Recognition of 2-hydroxychromene-2-carboxylate isomerase by a helical minibinder

A protein surface that mixes hydrocarbon with charge poses two problems at once: a partner must fit its nonpolar parts closely, and must compensate any polar group that it deprives of water. This site on 2-hydroxychromene-2-carboxylate isomerase from Pseudomonadota is such a surface, largely helical, with leucine, alanine, proline and phenylalanine lying alongside histidine, arginine and lysine.

Target sequence: MRPIVWYFDFVSPFAYIGLHRLRELPRGLAIEYRPVLFAGLLNQWGQKGPAEIESKRRYTYRWCHWWARSLGIPLRFPAGHPFNPLHHLRLAIACGCAPEAVRRIFDAIWTTGGDAAAPSAFGQLALELGVDAARLGSPEVKDGLRRNTDEAAARGVFGVPTFDVEGELFWGADSIDFVRAFLADPSVLRNPEMRRLDGLPVAAARRS

Starting binder, 77 residues: SELLEKIERSKDRFFKEMKLFLVIILEESENEEEAFEKFKKVFRENVGSKYEASDEEIREVFEDILENAKKYGVKFK

In silico complex, binder last:
Amino acid sequence: MRPIVWYFDFVSPFAYIGLHRLRELPRGLAIEYRPVLFAGLLNQWGQKGPAEIESKRRYTYRWCHWWARSLGIPLRFPAGHPFNPLHHLRLAIACGCAPEAVRRIFDAIWTTGGDAAAPSAFGQLALELGVDAARLGSPEVKDGLRRNTDEAAARGVFGVPTFDVEGELFWGADSIDFVRAFLADPSVLRNPEMRRLDGLPVAAARRS
Amino acid sequence: SELLEKIERSKDRFFKEMKLFLVIILEESENEEEAFEKFKKVFRENVGSKYEASDEEIREVFEDILENAKKYGVKFK
Repeated sequence: MRPIVWYFDFVSPFAYIGLHRLRELPRGLAIEYRPVLFAGLLNQWGQKGPAEIESKRRYTYRWCHWWARSLGIPLRFPAGHPFNPLHHLRLAIACGCAPEAVRRIFDAIWTTGGDAAAPSAFGQLALELGVDAARLGSPEVKDGLRRNTDEAAARGVFGVPTFDVEGELFWGADSIDFVRAFLADPSVLRNPEMRRLDGLPVAAARRS
Repeated sequence: SELLEKIERSKDRFFKEMKLFLVIILEESENEEEAFEKFKKVFRENVGSKYEASDEEIREVFEDILENAKKYGVKFK
């Protein structure tokens, strides 16, 4: 089986919760951590993010706080949300997307209540992770994030977090049980009703 | 400049940090002057008691780091 690809952005509290839930997957799976710019996905698909609708933003924060608490996951929202995650995403790429680096960056953002965008705090984190300014500012790192985002959109990724398991997409931190069912028996996506759904027409369309 | 040489020779952890946070500052600034004002603020908040420096001395440090950042492709917003 190919490595599972896990698409994420540090701006998402769901991606942070999803990181903690990766331990619910069967042991021995190879997981590739792939940072993408969520704003780029929103732009590609013409979508508003959750924070762009005030009532959705309010509900999202309440739900994520409650959900993390119910799961025993330490979570404290940063001093402002959404924040610009661009440099954190590039930092992950500069670290080769190593799982421990990704976790360390998520923890820096989602356990302190601090200003995720503060340049001095970012500089301290990047130095701790062994990344220098030349690496961070390099075209290679910047192009890597752009390619990840473009490639994710081309594969139909529309939100974070998202699993790609053998070419099948599973969206959301709450998709873990669906991923587990698919890993156990891929035919869960191929029963007659699933096949009918694959061809289900759009019967009414709303003007955008 | 004397400040720039002192910082560079120290191999100070803070000098490495200044290079890193300048990357952010440059990419979030429209132009050099906006970036300098942000850099100066961060410099004084993090270094002011260790290195007393005039605005002119801070600008020399900023300009040296900026020149190097441009060599590896960092651009203003």

The starting binder presents mainly its second helix. Its Leu20, Phe21, Val23 and Ile24 meet largely nonpolar target residues, its Arg13, Lys16 and Glu17 gather around target Leu127, and its Glu27 forms salt bridges with target Arg90 and Lys142. Binder Tyr72 and Val74 add contacts around target Gly137.

All structures and outcomes here come from a structure prediction model, and binding has not been measured. Each trial mutates the best design so far, called the incumbent.

Trial 1. With L20M, in helix 2, the modelled interface deteriorates sharply. Binder Leu20 lies among target Ala126, Leu127, Asp132, Ala133 and Leu136, whereas the methionine variant cannot be placed reliably on the target. Both side chains are hydrophobic, so shape probably matters: branched leucine may fill this space better than a longer, more flexible chain.

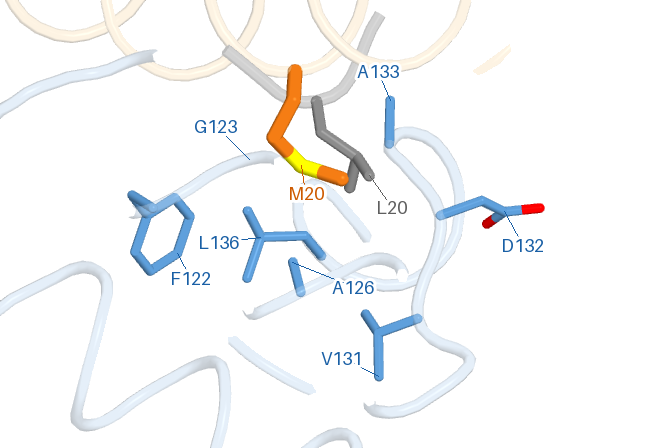
L20M among target Ala126, Asp132, Ala133 and Leu136, with the old side chain gray, the new one orange and target residues blue. Only one of the repeated predictions is pictured each time, with dashes for its possible hydrogen bonds; the discussion ignores those that don't recur across predictions.

Trial 2. The helix 2 mutations E17R, E27D and E28M are together inferior by the score. In the incumbent, Glu17 touches target Gln124 and Leu127, Glu27 pairs with target Arg90 and Lys142, and Glu28 only grazes the surface. The variant has no dependable binding geometry. Aspartate keeps the charge but is one methylene shorter and may fall short of the two cations, although its effect is not isolated.

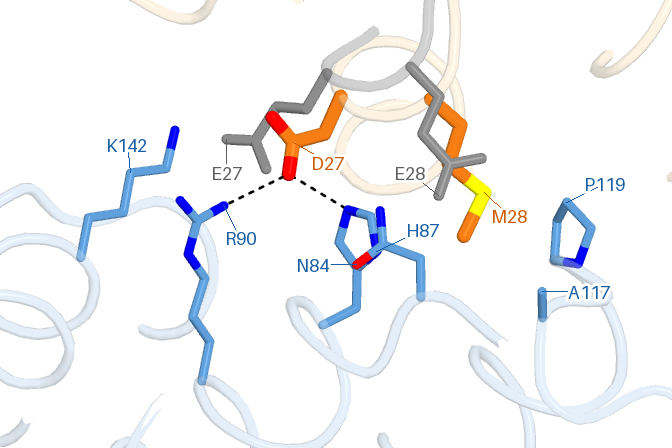
E27D and E28M near target Asn84, His87, Arg90 and Lys142.

Trial 3. K16L, K19I and V74E give a far inferior design, whose position on the target is uncertain. Before mutation, binder Lys16 rests on target Leu127, binder Lys19 brushes target Ala133, and the binder's loop residue Val74 covers target Gly137. Removing two positive charges from helix 2 could be costly, as could bringing a carboxylate up to the glycine.

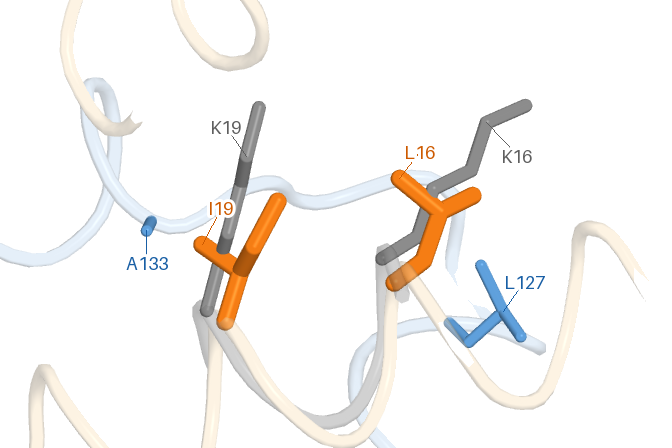
K16L and K19I beside target Leu127 and Ala133.

Trial 4. Under I24G, E28G and V74L, the modelled interface deteriorates greatly. The incumbent's Ile24 lies against target His87, Pro119 and Phe122, and no reliable arrangement emerges for the variant. Glycine has no side chain to supply that packing, and two glycines a turn apart may also loosen the helix. The part played by the new leucine is unknown.

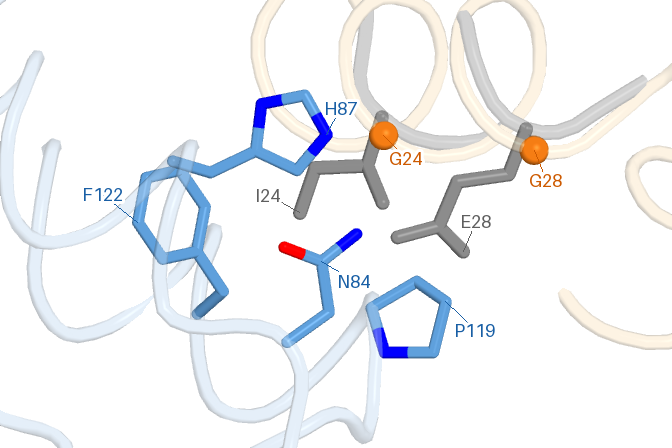
I24G and E28G, overlaid on the incumbent's pose, near target His87, Pro119 and Phe122.

Trial 5. V74D alone is inferior by the score. Binder Val74 sits against target Gly137, while the aspartate variant finds no well-defined placement. A helical glycine leaves backbone exposed for a nonpolar group to cover, and a carboxylate there would plausibly lose hydration with little in return.

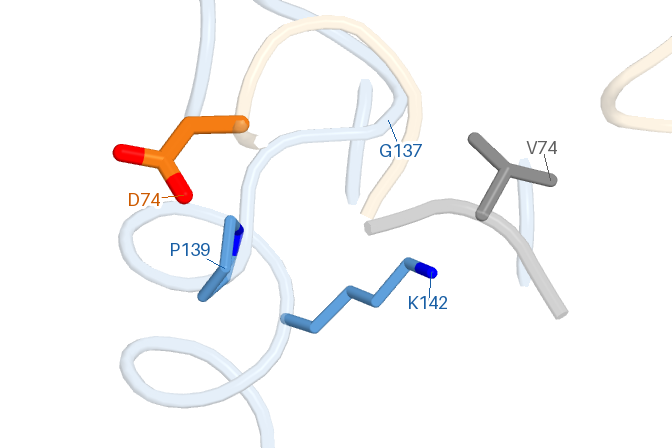
V74D, overlaid on the incumbent's pose, near target Gly137, Pro139 and Lys142.

Trial 6. Combining E17F, V23E and S49N makes the design far inferior, and the starting sequence remains the incumbent. Its Val23 contacts target Ala133 and Leu136, its Glu17 meets target Gln124 and Leu127, and its loop residue Ser49 has no lasting partner. The variant's complex is too uncertain to read. A charge facing alanine and leucine is a likely liability, but the three mutations cannot be separated.

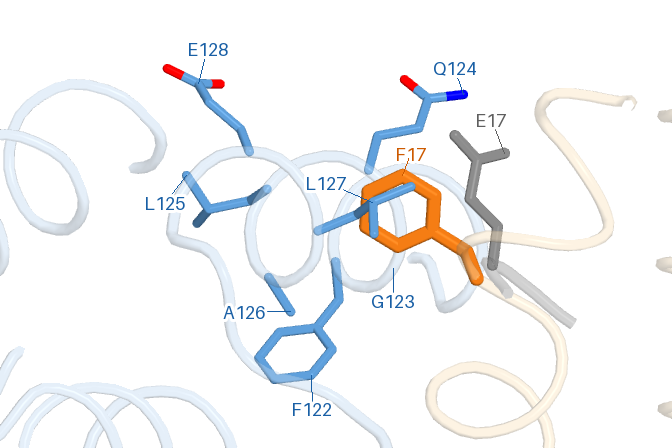
E17F, overlaid on the incumbent's pose, near target Gly123, Gln124 and Leu127.

Trial 7. With R13N the modelled interface improves greatly, and the variant becomes the incumbent. Asparagine at this helix 2 position touches target Leu127, just as arginine does. The gains appear elsewhere, as binder Glu28 settles against target His87 and binder Val42 against target Pro119. The shorter, neutral side chain may let the whole binder seat better, though the local contact does not explain so large an effect.

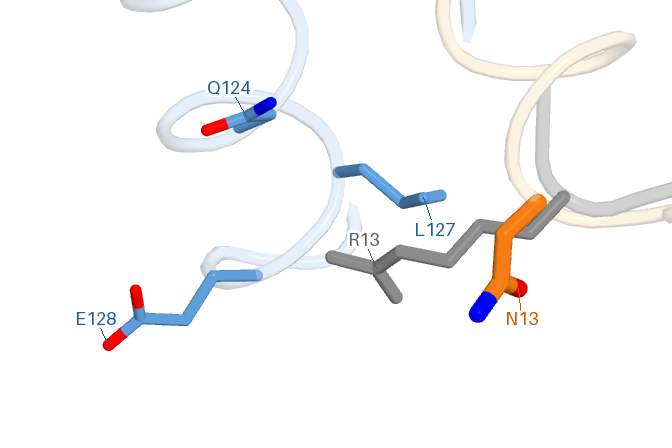
R13N beside target Gln124, Leu127 and Glu128.

Trial 8. F15A is superior by the score and is carried forward. Neither phenylalanine nor alanine at this helix 2 position keeps contact with the target, but binder Leu20 regains a contact with target Leu136 seen in the starting design. The benefit is presumably indirect, arising from alanine's high helix propensity or from altered packing within the binder.

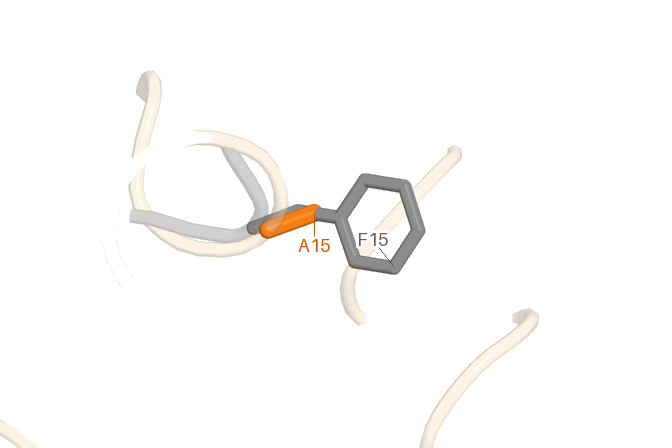
F15A, with no target residue near enough to show.

Trial 9. K11G, E17L and F21I together improve the modelled interface, and all three are kept. Binder Gly11, in a loop, stays clear of the target, like the lysine it replaces. Binder Leu17 keeps the contact with target Gln124 and exchanges Leu127 for Gly123, while binder Ile21 takes over the packing against target Pro119. Binder Asn46 gains a hydrogen bond to target Ser120. In return, binder Leu20, Ile25 and Glu28 give up packing against target Leu136, Pro119 and His87, respectively. Leucine seems a suitable cover for an exposed glycine, but the credit belongs to the set.

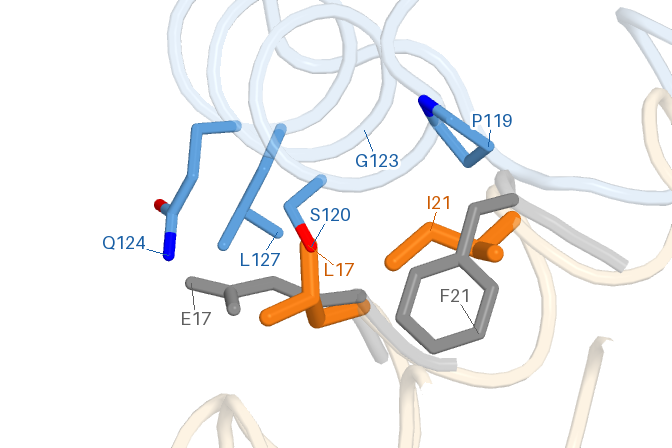
E17L and F21I facing target Pro119, Ser120, Gly123 and Gln124.

Trial 10. N46H, in helix 3, proves inferior to the incumbent. Histidine still touches target Ser120, but the hydrogen bond made by asparagine is gone. An imidazole can also donate and accept hydrogen bonds, so the likely difficulty is geometric, with the ring holding its nitrogens at an unsuitable distance or angle.

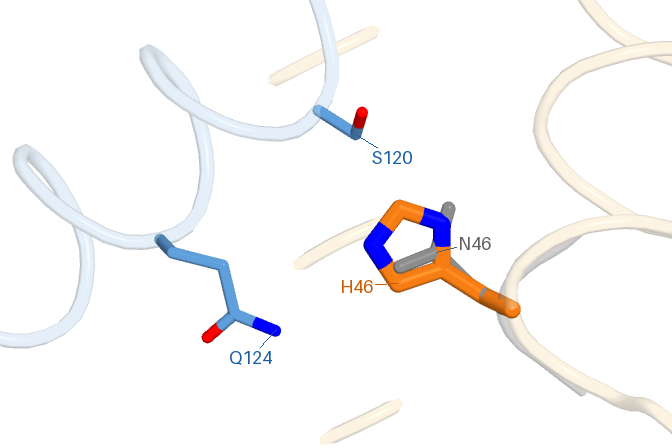
N46H near target Ser120 and Gln124.

Trial 11. I24V leaves the score essentially unchanged and is not adopted. Valine preserves the contacts with target His87 and Phe122 but no longer reaches Pro119. A smaller beta-branched side chain apparently supplies the packing that matters most at this position.

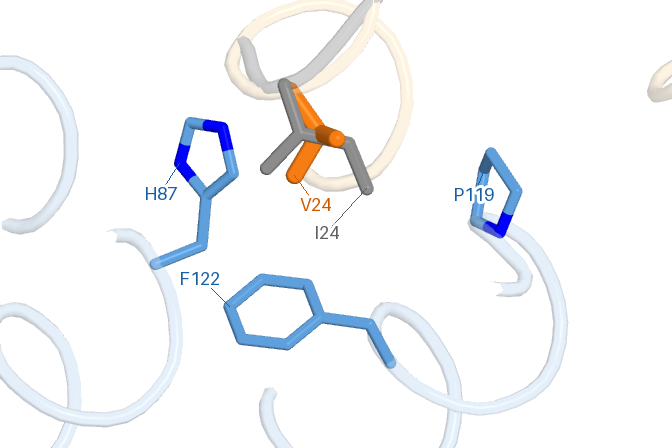
I24V against target His87, Pro119 and Phe122.

Trial 12. The L22M variant is about level with the incumbent, which stays. Neither side chain at this helix 2 position engages the target steadily. Binder Ile24 loses touch with target Pro119, again suggesting that this particular contact is dispensable.

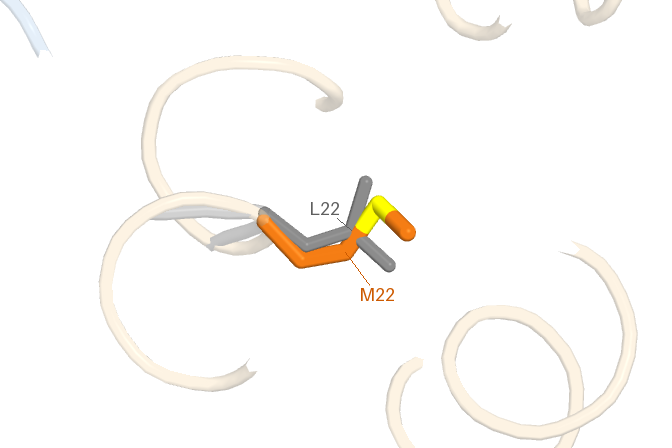
L22M, with no target residue in close range.

Trial 13. On introducing L20F, the modelled interface deteriorates severely. Phenylalanine retains target Ala126, Leu127 and Ala133, loses Asp132, and reaches Val131 and Leu136. Meanwhile binder Val23 parts from target Ala133. The rigid ring may be too bulky, making new contacts at its neighbour's expense. Taken with the methionine result, this points to a site that selects for leucine's shape.

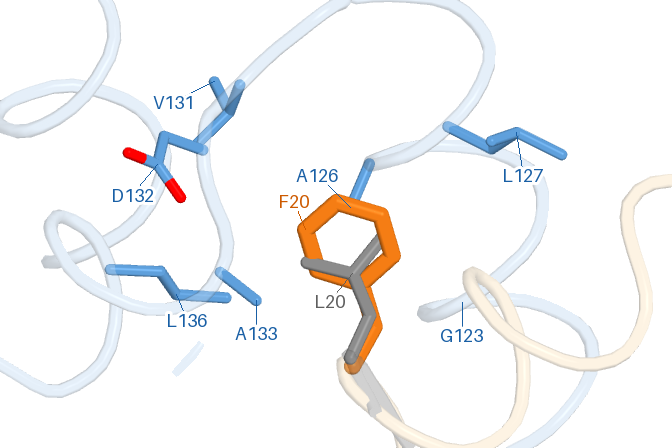
L20F among target Ala126, Leu127, Val131, Ala133 and Leu136.

Trial 14. E28S makes no appreciable difference, so glutamate is retained. Binder Glu28 forms a hydrogen bond with target His87, whereas serine has no persistent contact. The bond seems to be worth little, perhaps because water competes for it or because binder Glu27 also engages that histidine.

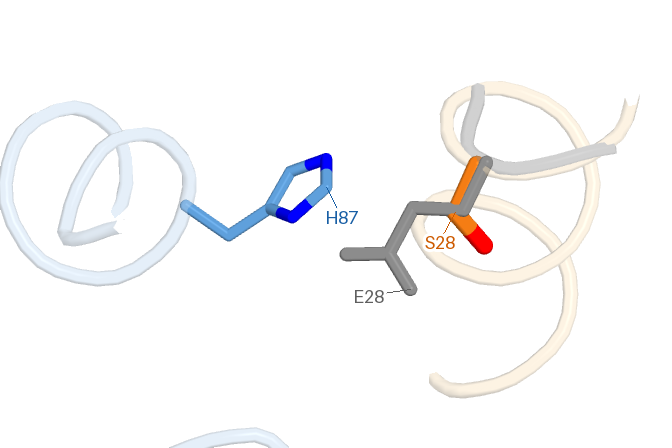
E28S beside target His87.

Trial 15. I24V, I25L and L26I, consecutive in helix 2, are together neutral by the score and are not carried forward. Binder Val24 here keeps target His87, Pro119 and Phe122, binder Leu25 newly reaches Pro119, and binder position 26 remains unengaged. Binder Ile21 adds a contact with target Ser120, and packing against target His87 passes from binder Glu27 to Glu28. These conservative exchanges appear to redistribute contacts without bettering the fit.

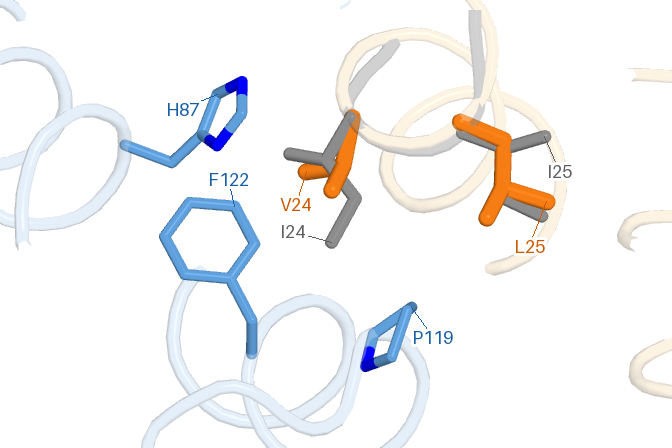
I24V and I25L near target His87, Pro119 and Phe122.

Trial 16. With K16R the modelled interface holds steady, and the incumbent stands. Arginine lies against target Leu127 as lysine does. Both carry a positive charge on an aliphatic stem, and either stem probably serves for this contact.

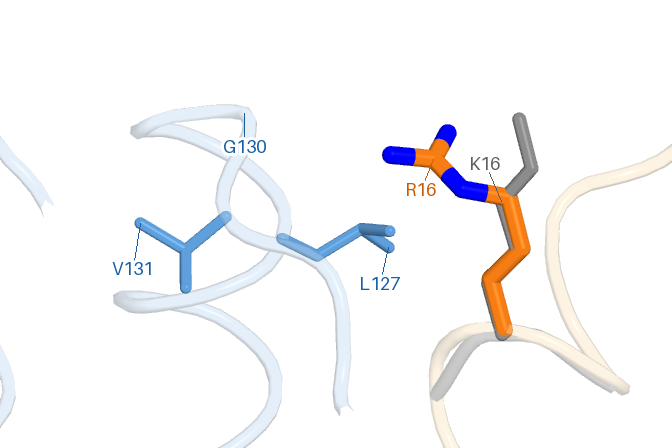
K16R near target Leu127, Gly130 and Val131.

The best design is the one from trial 9, carrying K11G, R13N, F15A, E17L and F21I. It is far superior to the start by the score, and its interface is predicted with confidence.

Final binder: SELLEKIERSGDNFAKLMKLILVIILEESENEEEAFEKFKKVFRENVGSKYEASDEEIREVFEDILENAKKYGVKFK

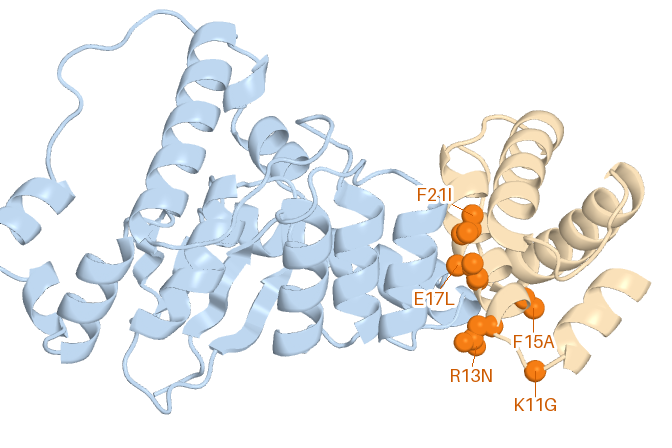
The final complex, with the target pale blue, the binder pale orange and side chains that differ from the start as orange spheres.

The predictions favor a binder whose second helix presents a closely fitted aliphatic face. The clearest preference is for leucine at position 20, against target Ala126, Leu127, Asp132 and Ala133. Around it, binder Val23 covers target Ala133 and Leu136, and isoleucine or valine at position 24 meets target His87 and Phe122. Binder Leu17 and Ile21, favored as a set with Gly11, extend this face over target Gly123 and Pro119. Asparagine is strongly preferred to arginine at binder position 13, and alanine is preferred to phenylalanine at 15, away from the interface.

Polar groups border this face in the favored model: binder Glu27 pairs with target Arg90 and Lys142, and binder Asn46 hydrogen bonds to target Ser120. Binder Tyr72 and Val74 cover target Gly137, while binder positions 16, 22, 25, 26 and 28 each tolerate some change. The predictions argue against methionine or phenylalanine at 20, histidine at 46 and aspartate at 74. On the weaker evidence of combined mutations, they also discourage a charge at 23, glycine at 24 and a shortened acid at 27.